Designing a minibinder against a Borrelia plasmid partition protein

The target, a plasmid partition protein from Borrelia or possibly one domain of it, has the sequence: MEIKLNKRVILDEEDPDDEKIVSTNEEKILYYNSLKERLKANFRKEIFHKVDSIRILKEIKDNKYYKLDGYKSFDSFIKSYRLARSQVYVYLKIASAIEKGLIEENYIIENGIHDAFNLIQNTRNKTINKSKKESIQSLSFQLESQESYDFYKQNTKLIGFILDELVVNKKDWLQEFIDKFNVLNE

The starting binder, 69 residues long, has the sequence: SEAYDRYRNETLEEVMEELEYLGITGEEGIRMFLEDMREFLAEDPDLEISPAALYIIMEEIYEEIMRRQ

Structure prediction before any mutation:
């Protein structure tokens, strides 16, 4: 288990004498080792309980159980527990990865939430790059406005989302633009 | 609007705290985090911010994070 201990850890000692000193130093080392094992065990327990809480949160969200208690939305439910939306997002991402078999619970218990999330993001990053190589081809077209070009160039992901949204979920909006385009080219 | 500004500012504060906790400081990592946050927030059926506005908010948050570095 690797926990972020870069913030804080320390030890003790005793006066020298022949066998006494060696025996005493060995006793201090053994005690120190036992303290380290207890510390590791306690951190593991904390992470184990957090993994359980992460699973619980996902189950409540997926099944909308928060509505049984009068919450209109999952966000209002998590706010009642004083959980930040960004923190719950991280938890749910991990829970989803466990469910999909992308990461094991034992990895999380051994390495912590921080490393687990970063592993998931690194794996997703590789998958996205691979999908780009094997997915829908890029389109190129000439924009007539420098203002539009400047905005789109700075916001390429956003523009891709908007174009997809228009085709998939906002056909009535798209149709208005199609109609206008047809009128202008008549 | 006031609702748009409040939503953006609250989201920015939550994101900055979590990025610090996770140790995410690179441009690519921050962008991935914000995209995932956007997807998570967009799942809320009671979301008062349009999907397009949410995209713009995430871009504004990205720019503000970069400016503060």
């Amino acid at each position: 288990m690797e926990i972020k201990l870069n913030k804080r850890v320390i030890l003790d000692e005793e006066d020298p004498d022949d066998e006494k000193i060696v025996s005493t130093n060995e006793e201090k080392i053994l005690y120190y080792n036992s303290l380290k094992e207890r510390l590791k065990a306690n951190f593991r327990k904390e992470i184990f309980h957090k993994v359980d809480s992460i699973r619980i949160l996902k189950e409540i969200k997926d099944n909308k159980y928060y509505k049984l208690d009068g919450y209109k939305s999952f966000d209002s439910f998590i706010k009642s527990y004083r959980l930040a939306r960004s923190q719950v997002y991280v938890y749910l991402k991990i829970a989803s990865a466990i469910e999909k078999g992308l990461i094991e619970e034992n990895y999380i218990i051994e390495n912590g939430i921080h490393d687990a999330f970063n592993l998931i993001q690194n794996t997703r990053n590789k998958t996205i790059n691979k999908s780009k190589k094997e997915s829908i081809q890029s389109l190129s077209f000439q924009l007539e406005s420098q203002e539009s070009y400047d905005f789109y160039k700075q916001n390429t992901k956003l523009i891709g989302f908007i174009l997809d949204e228009l085709v998939v979920n906002k056909k009535d909006w798209l149709q208005e633009f199609i109609d206008k385009f047809n009128v202008l080219n008549e | 609007s006031e609702a748009y500004d409040r939503y953006r500012n609250e989201t920015l504060e939550e994101v900055m705290e979590e990025l610090e906790y996770l140790g995410i400081t690179g441009e690519e990592g921050i962008r991935m985090f914000l995209e995932d946050m956007r997807e998570f927030l967009a799942e809320d059926p009671d979301l008062e911010i349009s999907p397009a506005a949410l995209y713009i908010i995430m871009e504004e948050i990205y720019e503000e994070i970069m400016r503060r570095q």

The site is mostly helical. It combines the target's hydrophobic F74, V88, Y89, V90, L92 and F117 with polar S86, Q87 and H114, basic K61, K67, K79 and R85, and acidic D75. The binder meets it mainly through its first two helices and the loop after the second. All structures and binding outcomes here are computational estimates, and none has been measured. Each trial mutates the working design, the best binder so far, and is compared with it.

Trial 1. F33Q replaces a phenylalanine in the binder's second helix that rests against the target's S86, Y89, V90 and F117. The mutation is predicted to weaken binding and is discarded. No reliable bound arrangement emerges, but a polar amide is probably a poor substitute for a ring on this largely hydrophobic patch.

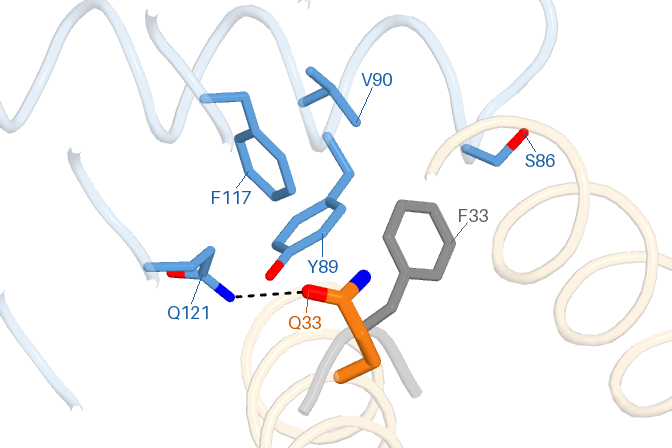
F33Q near target S86, Y89, V90 and F117, with the old side chain gray, the new one orange and target residues blue. Each close-up shows one of several predicted models, with close polar atoms joined by dashes; the text goes by what most predictions agree on, which may be fewer bonds.

Trial 2. F40Y adds a hydroxyl to a second-helix ring that contacts the target's F74, R85, Y89 and L92. Computed binding stays about level, so phenylalanine remains. Tyrosine keeps Y89 and L92 while losing F74 and R85, which suggests that the retained contacts matter more.

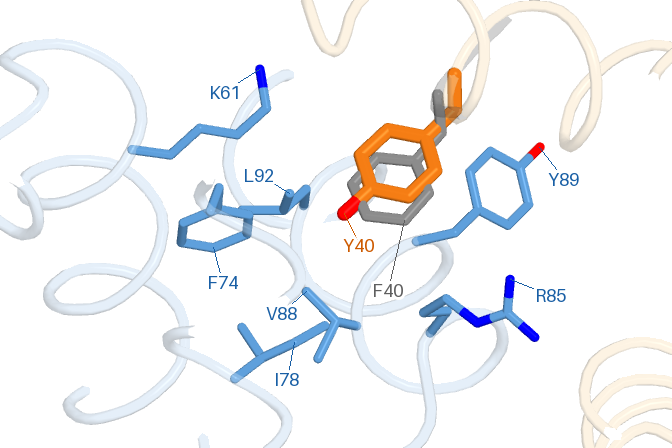
F40Y among target F74, R85, Y89 and L92.

Trial 3. T11Q lengthens a first-helix residue that hydrogen bonds to the target's R85. Predicted binding hardly changes, and the mutation is not kept. Glutamine preserves the bond, but the binder shifts: its E14 loses contact with A84 and backbone hydrogen bonds with R85 and S86, while its E18 pairs with R85 and its L22 reaches Y89. These changes may offset one another.

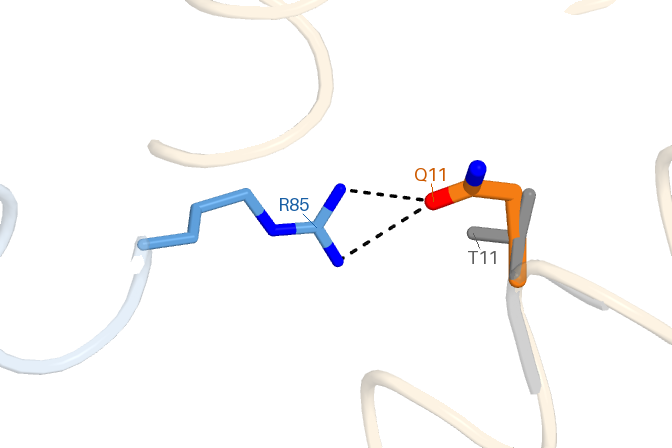
T11Q beside target R85, with the old binder superimposed on the new pose.

Trial 4. E35V exchanges a second-helix glutamate that only grazes the target's K157. Computed binding is essentially unchanged, and glutamate stays. Valine finds no lasting partner, so the position appears peripheral.

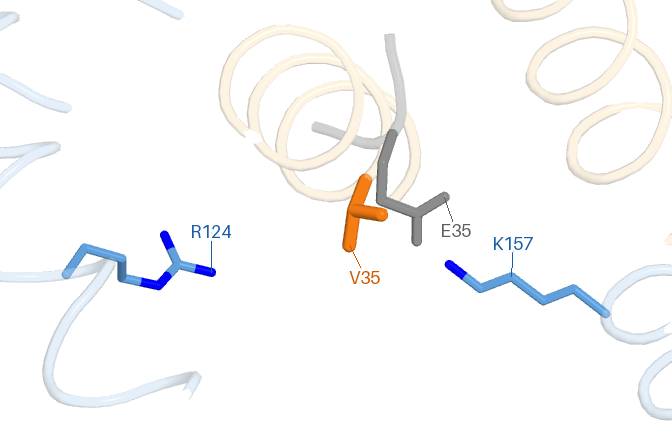
E35V with target R124 and K157.

Trial 5. M37D puts a short acid in place of a second-helix methionine lying against the target's R85, S86 and Y89. Computed binding goes down, and the mutation is rejected. The binder can no longer be placed with confidence. Despite the nearby arginine, aspartate probably cannot repay the lost nonpolar surface and the cost of shielding its charge from water.

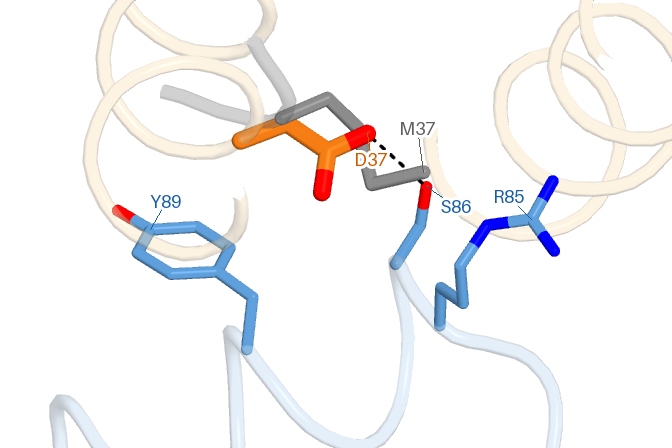
M37D facing target R85, S86 and Y89.

Trial 6. F33K introduces a positive charge where the binder's ring meets the target's S86, Y89, V90 and F117. It is predicted to weaken binding greatly and is dropped. The bound arrangement is again uncertain. Lysine plausibly combines the loss of a broad aromatic face with a charge that this patch cannot balance.

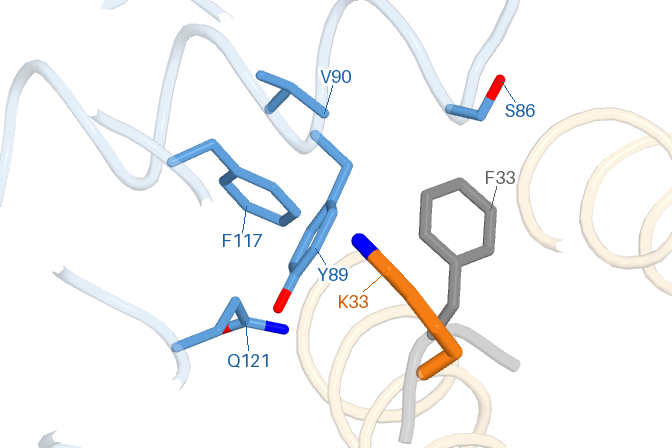
F33K with target S86, Y89, V90 and F117.

Trial 7. E10L alters a first-helix glutamate at the fringe of the target's R85. The predicted effect on binding is negligible, so the working design stands. Leucine is just as marginal a contact, and apparently neither side chain engages the arginine enough to matter here.

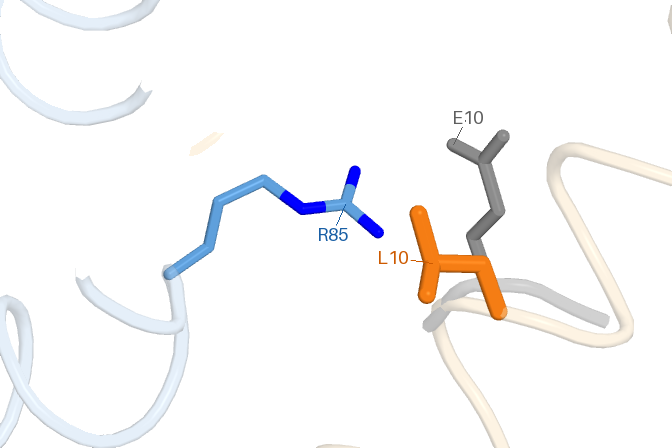
E10L near target R85.

Trial 8. E43Q neutralizes a second-helix residue that forms a salt bridge with the target's K61. Computed binding holds steady, and the mutation is not adopted. Glutamine only brushes K61, suggesting that the bridge contributes little, as is common for charge pairs exposed to water.

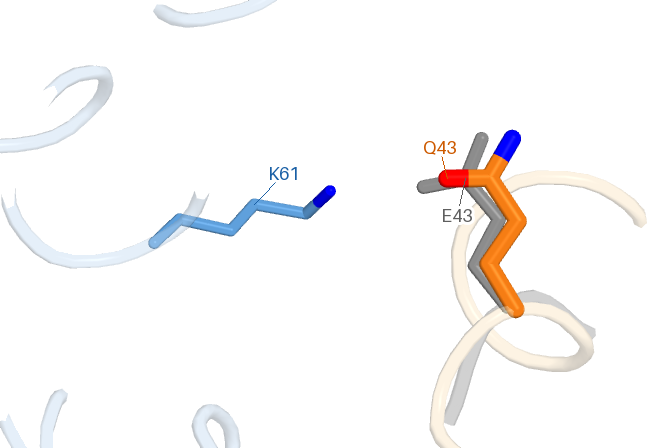
E43Q beside target K61.

Trial 9. Y7F removes the hydroxyl from a first-helix tyrosine in faint contact with the target's R85. Computed binding goes up sharply, and this becomes the working design. F7 now settles against R85, while the binder's E10 forms a salt bridge with R85, its E14 forms one with K79, and its Y21 reaches H114. The binder's E14 and F40 no longer lean on R85, and its D44 escapes a like-charge encounter with D75. Losing the hydroxyl may let the ring sit closer to the arginine, although the benefit could be spread across this rearrangement.

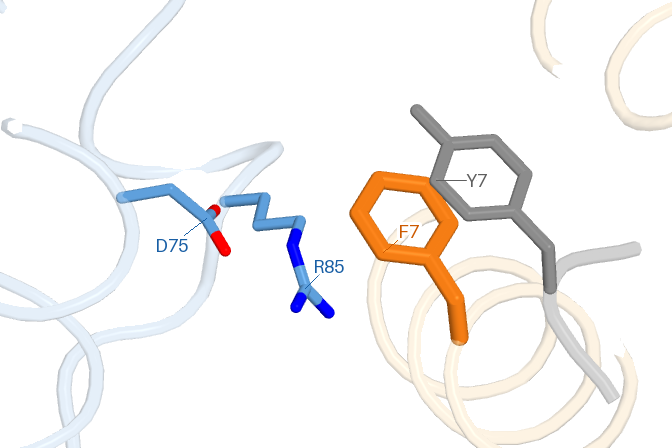
Y7F with target D75 and R85.

Trial 10. F33L substitutes a smaller hydrophobic side chain for the ring against the target's S86, Y89, V90 and F117. Predicted binding falls steeply, and F33 is retained. Leucine only skims V90, F117 and Q121, and the binder also loses contacts from F40 to V88, L41 to R85 and D44 to the D75 backbone. Taken with the glutamine and lysine results, this implies that the patch needs the size and shape of the ring as well as its hydrophobicity.

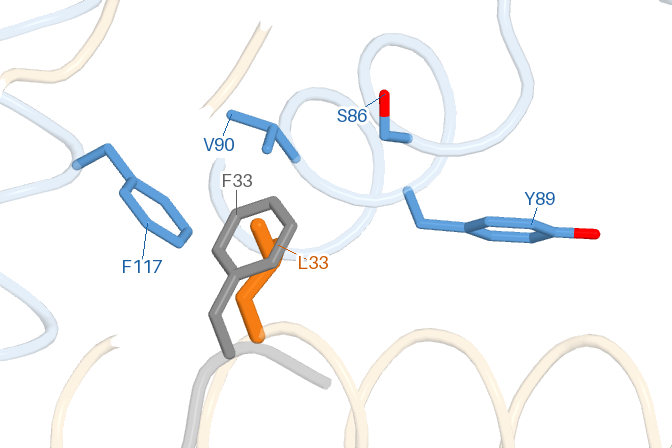
F33L facing target S86, Y89, V90 and F117.

Trial 11. E18H changes a first-helix glutamate lying along the target's S86, Q87 and V90. The mutation is predicted to weaken binding substantially and is set aside. Histidine stays against S86 and Q87 and hydrogen bonds to S86, but it loses V90. The binder's E14 also parts from K79, and its M37 from Y89. The rigid ring may disturb the surrounding fit by more than its new bond is worth.

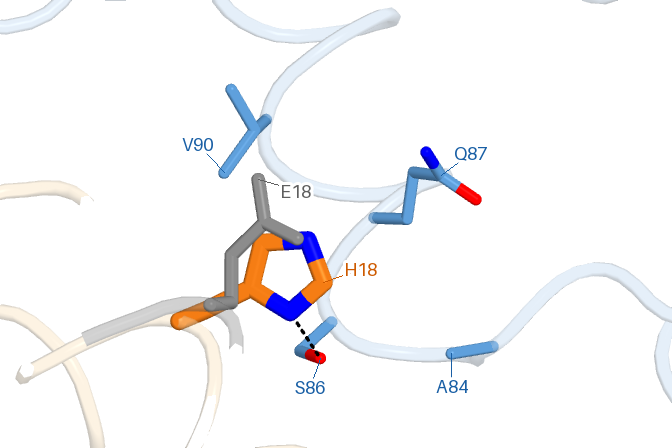
E18H with target A84, S86, Q87 and V90.

Trial 12. D46W places tryptophan in the binder's loop, where aspartate forms a salt bridge with the target's K67 and touches S73. Computed binding goes down markedly, so aspartate stays. Tryptophan lies against K72 and S73 without the bridge, and the binder loses its T11 hydrogen bond to R85 and its F40 contact with V88. Lost charge, added bulk or both could be responsible.

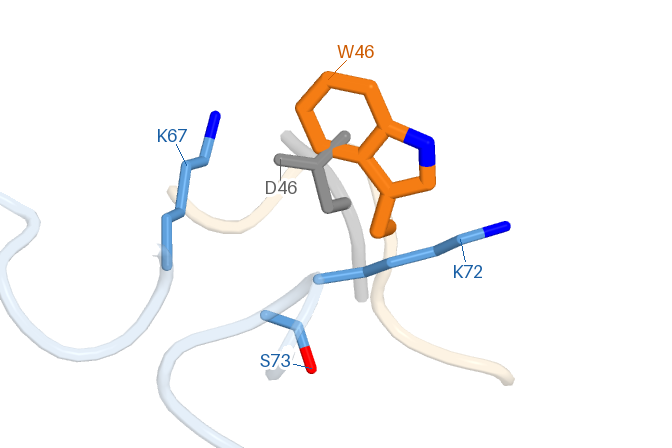
D46W near target K67, K72 and S73.

Trial 13. D44S shortens a loop aspartate that touches the target's S73 and hydrogen bonds to the backbone of F74 and D75. A large drop in predicted binding rules it out. The modelled complex is too uncertain to supply new contacts. A carboxylate is well suited to accepting bonds from neighboring backbone amides, a role serine probably cannot fill.

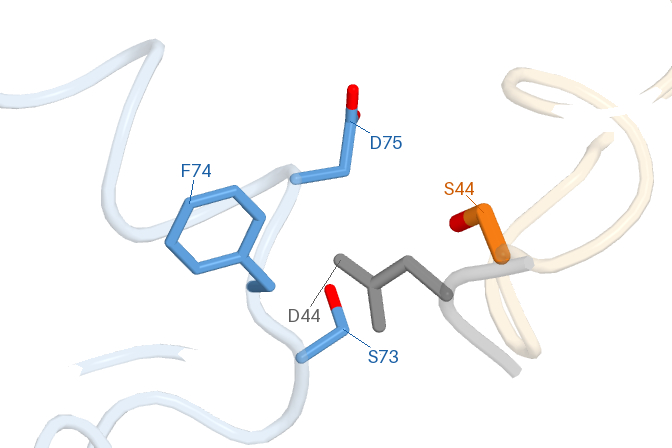
D44S with target S73, F74 and D75.

Trial 14. Y21L replaces a first-helix tyrosine that rests on the target's H114. It is predicted to strengthen binding and joins Y7F in the working design. Leucine keeps the contact, and H114 now hydrogen bonds to the binder's E18 instead of its L22 backbone. The smaller side chain may give the histidine room to reach a better partner.

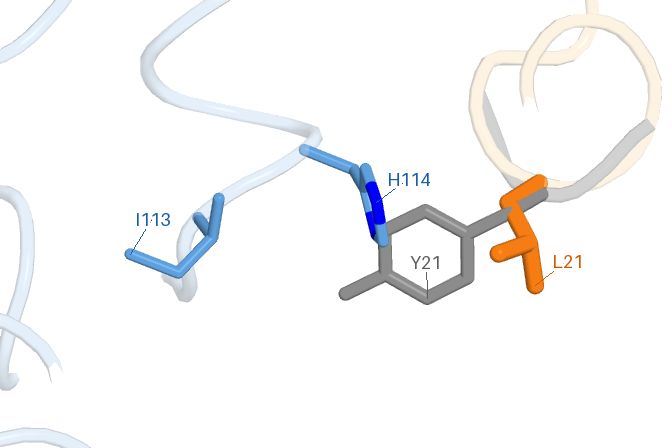
Y21L beside target I113 and H114.

Trial 15. E14L removes a first-helix glutamate that forms a salt bridge with the target's K79, touches A84 and hydrogen bonds to the R85 backbone, while its own backbone bonds to S86. Computed binding goes down, and E14 is kept. Leucine preserves the A84 contact and the S86 bond but neither interaction of the carboxylate. The binder's E10 takes over K79, and its F33 loses S86. The substitute bridge seems insufficient to replace the original polar network.

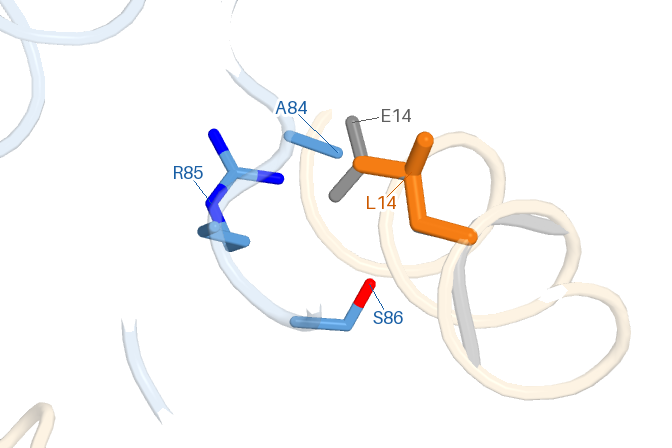
E14L with target A84, R85 and S86, the old binder overlaid on the new pose.

Trial 16. D44S is applied to the design that now carries L21, where the loop aspartate still bonds to the backbone of the target's F74 and D75. Once more it is predicted to weaken binding severely and is rejected. Serine hydrogen bonds to D75, but not to F74. The binder's F7 and E10 let go of R85, its E14 switches from K79 to R85, and its D36 gains a bond to Y89. This reverses several changes that accompanied Y7F, suggesting that D44 helps position distant parts of the interface.

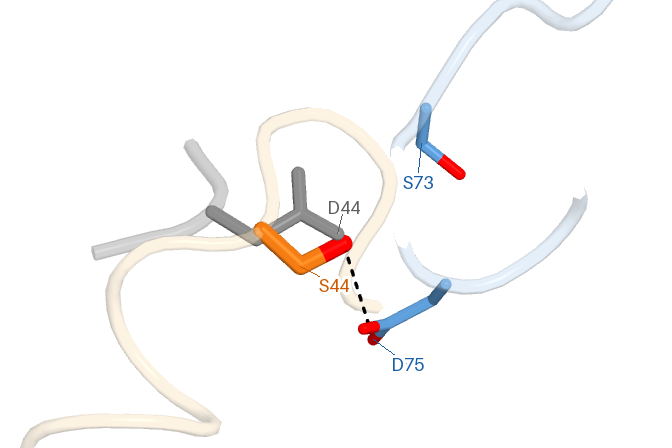
D44S near target S73 and D75, the old binder overlaid on the new pose.

Trial 17. M58F changes a third-helix methionine with no persistent target contact. Computed binding remains much the same, and methionine stays. Phenylalanine also stays clear of the target. The binder loses contacts from F33 to S86, F40 to V88 and L41 to R85, and the contacts alone do not explain why this costs so little.

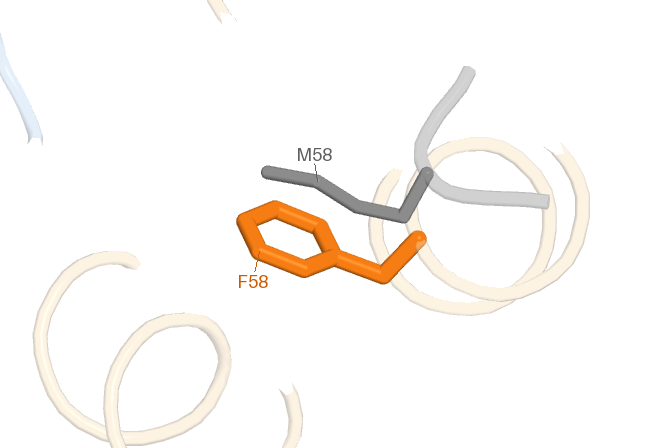
M58F, with no target residue near enough to be drawn.

The best design overall carries Y7F and Y21L. It has a confidently modelled interface and is predicted to bind far more strongly than the starting binder. Its sequence is: SEAYDRFRNETLEEVMEELELLGITGEEGIRMFLEDMREFLAEDPDLEISPAALYIIMEEIYEEIMRRQ

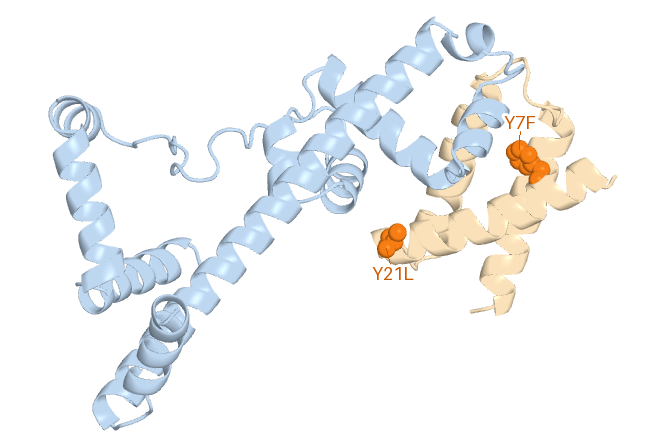
The final complex, with the target pale blue, the binder pale orange and the side chains changed from the start shown as orange spheres.

The predictions favor a hydrophobic center on the binder's second helix, with phenylalanine at 33 against the target's Y89, V90 and F117, methionine at 37 against R85, S86 and Y89, and either phenylalanine or tyrosine at 40. On the first helix, they prefer phenylalanine at 7 against the target's R85 and leucine at 21 against H114, each over tyrosine. Around this center they favor acidic side chains with specific partners: the binder's E14 with K79 and the R85 backbone, E18 with H114, D44 with the F74 and D75 backbone, and D46 with K67.

Binder positions 10, 11, 35, 43 and 58 tolerate the substitutions tried without predicted gain, although 10 was tested only before it paired with R85. The predictions argue against polar, charged or smaller replacements for F33, an acid at 37, leucine at 14, serine at 44, and rings in place of the acids at 18 and 46.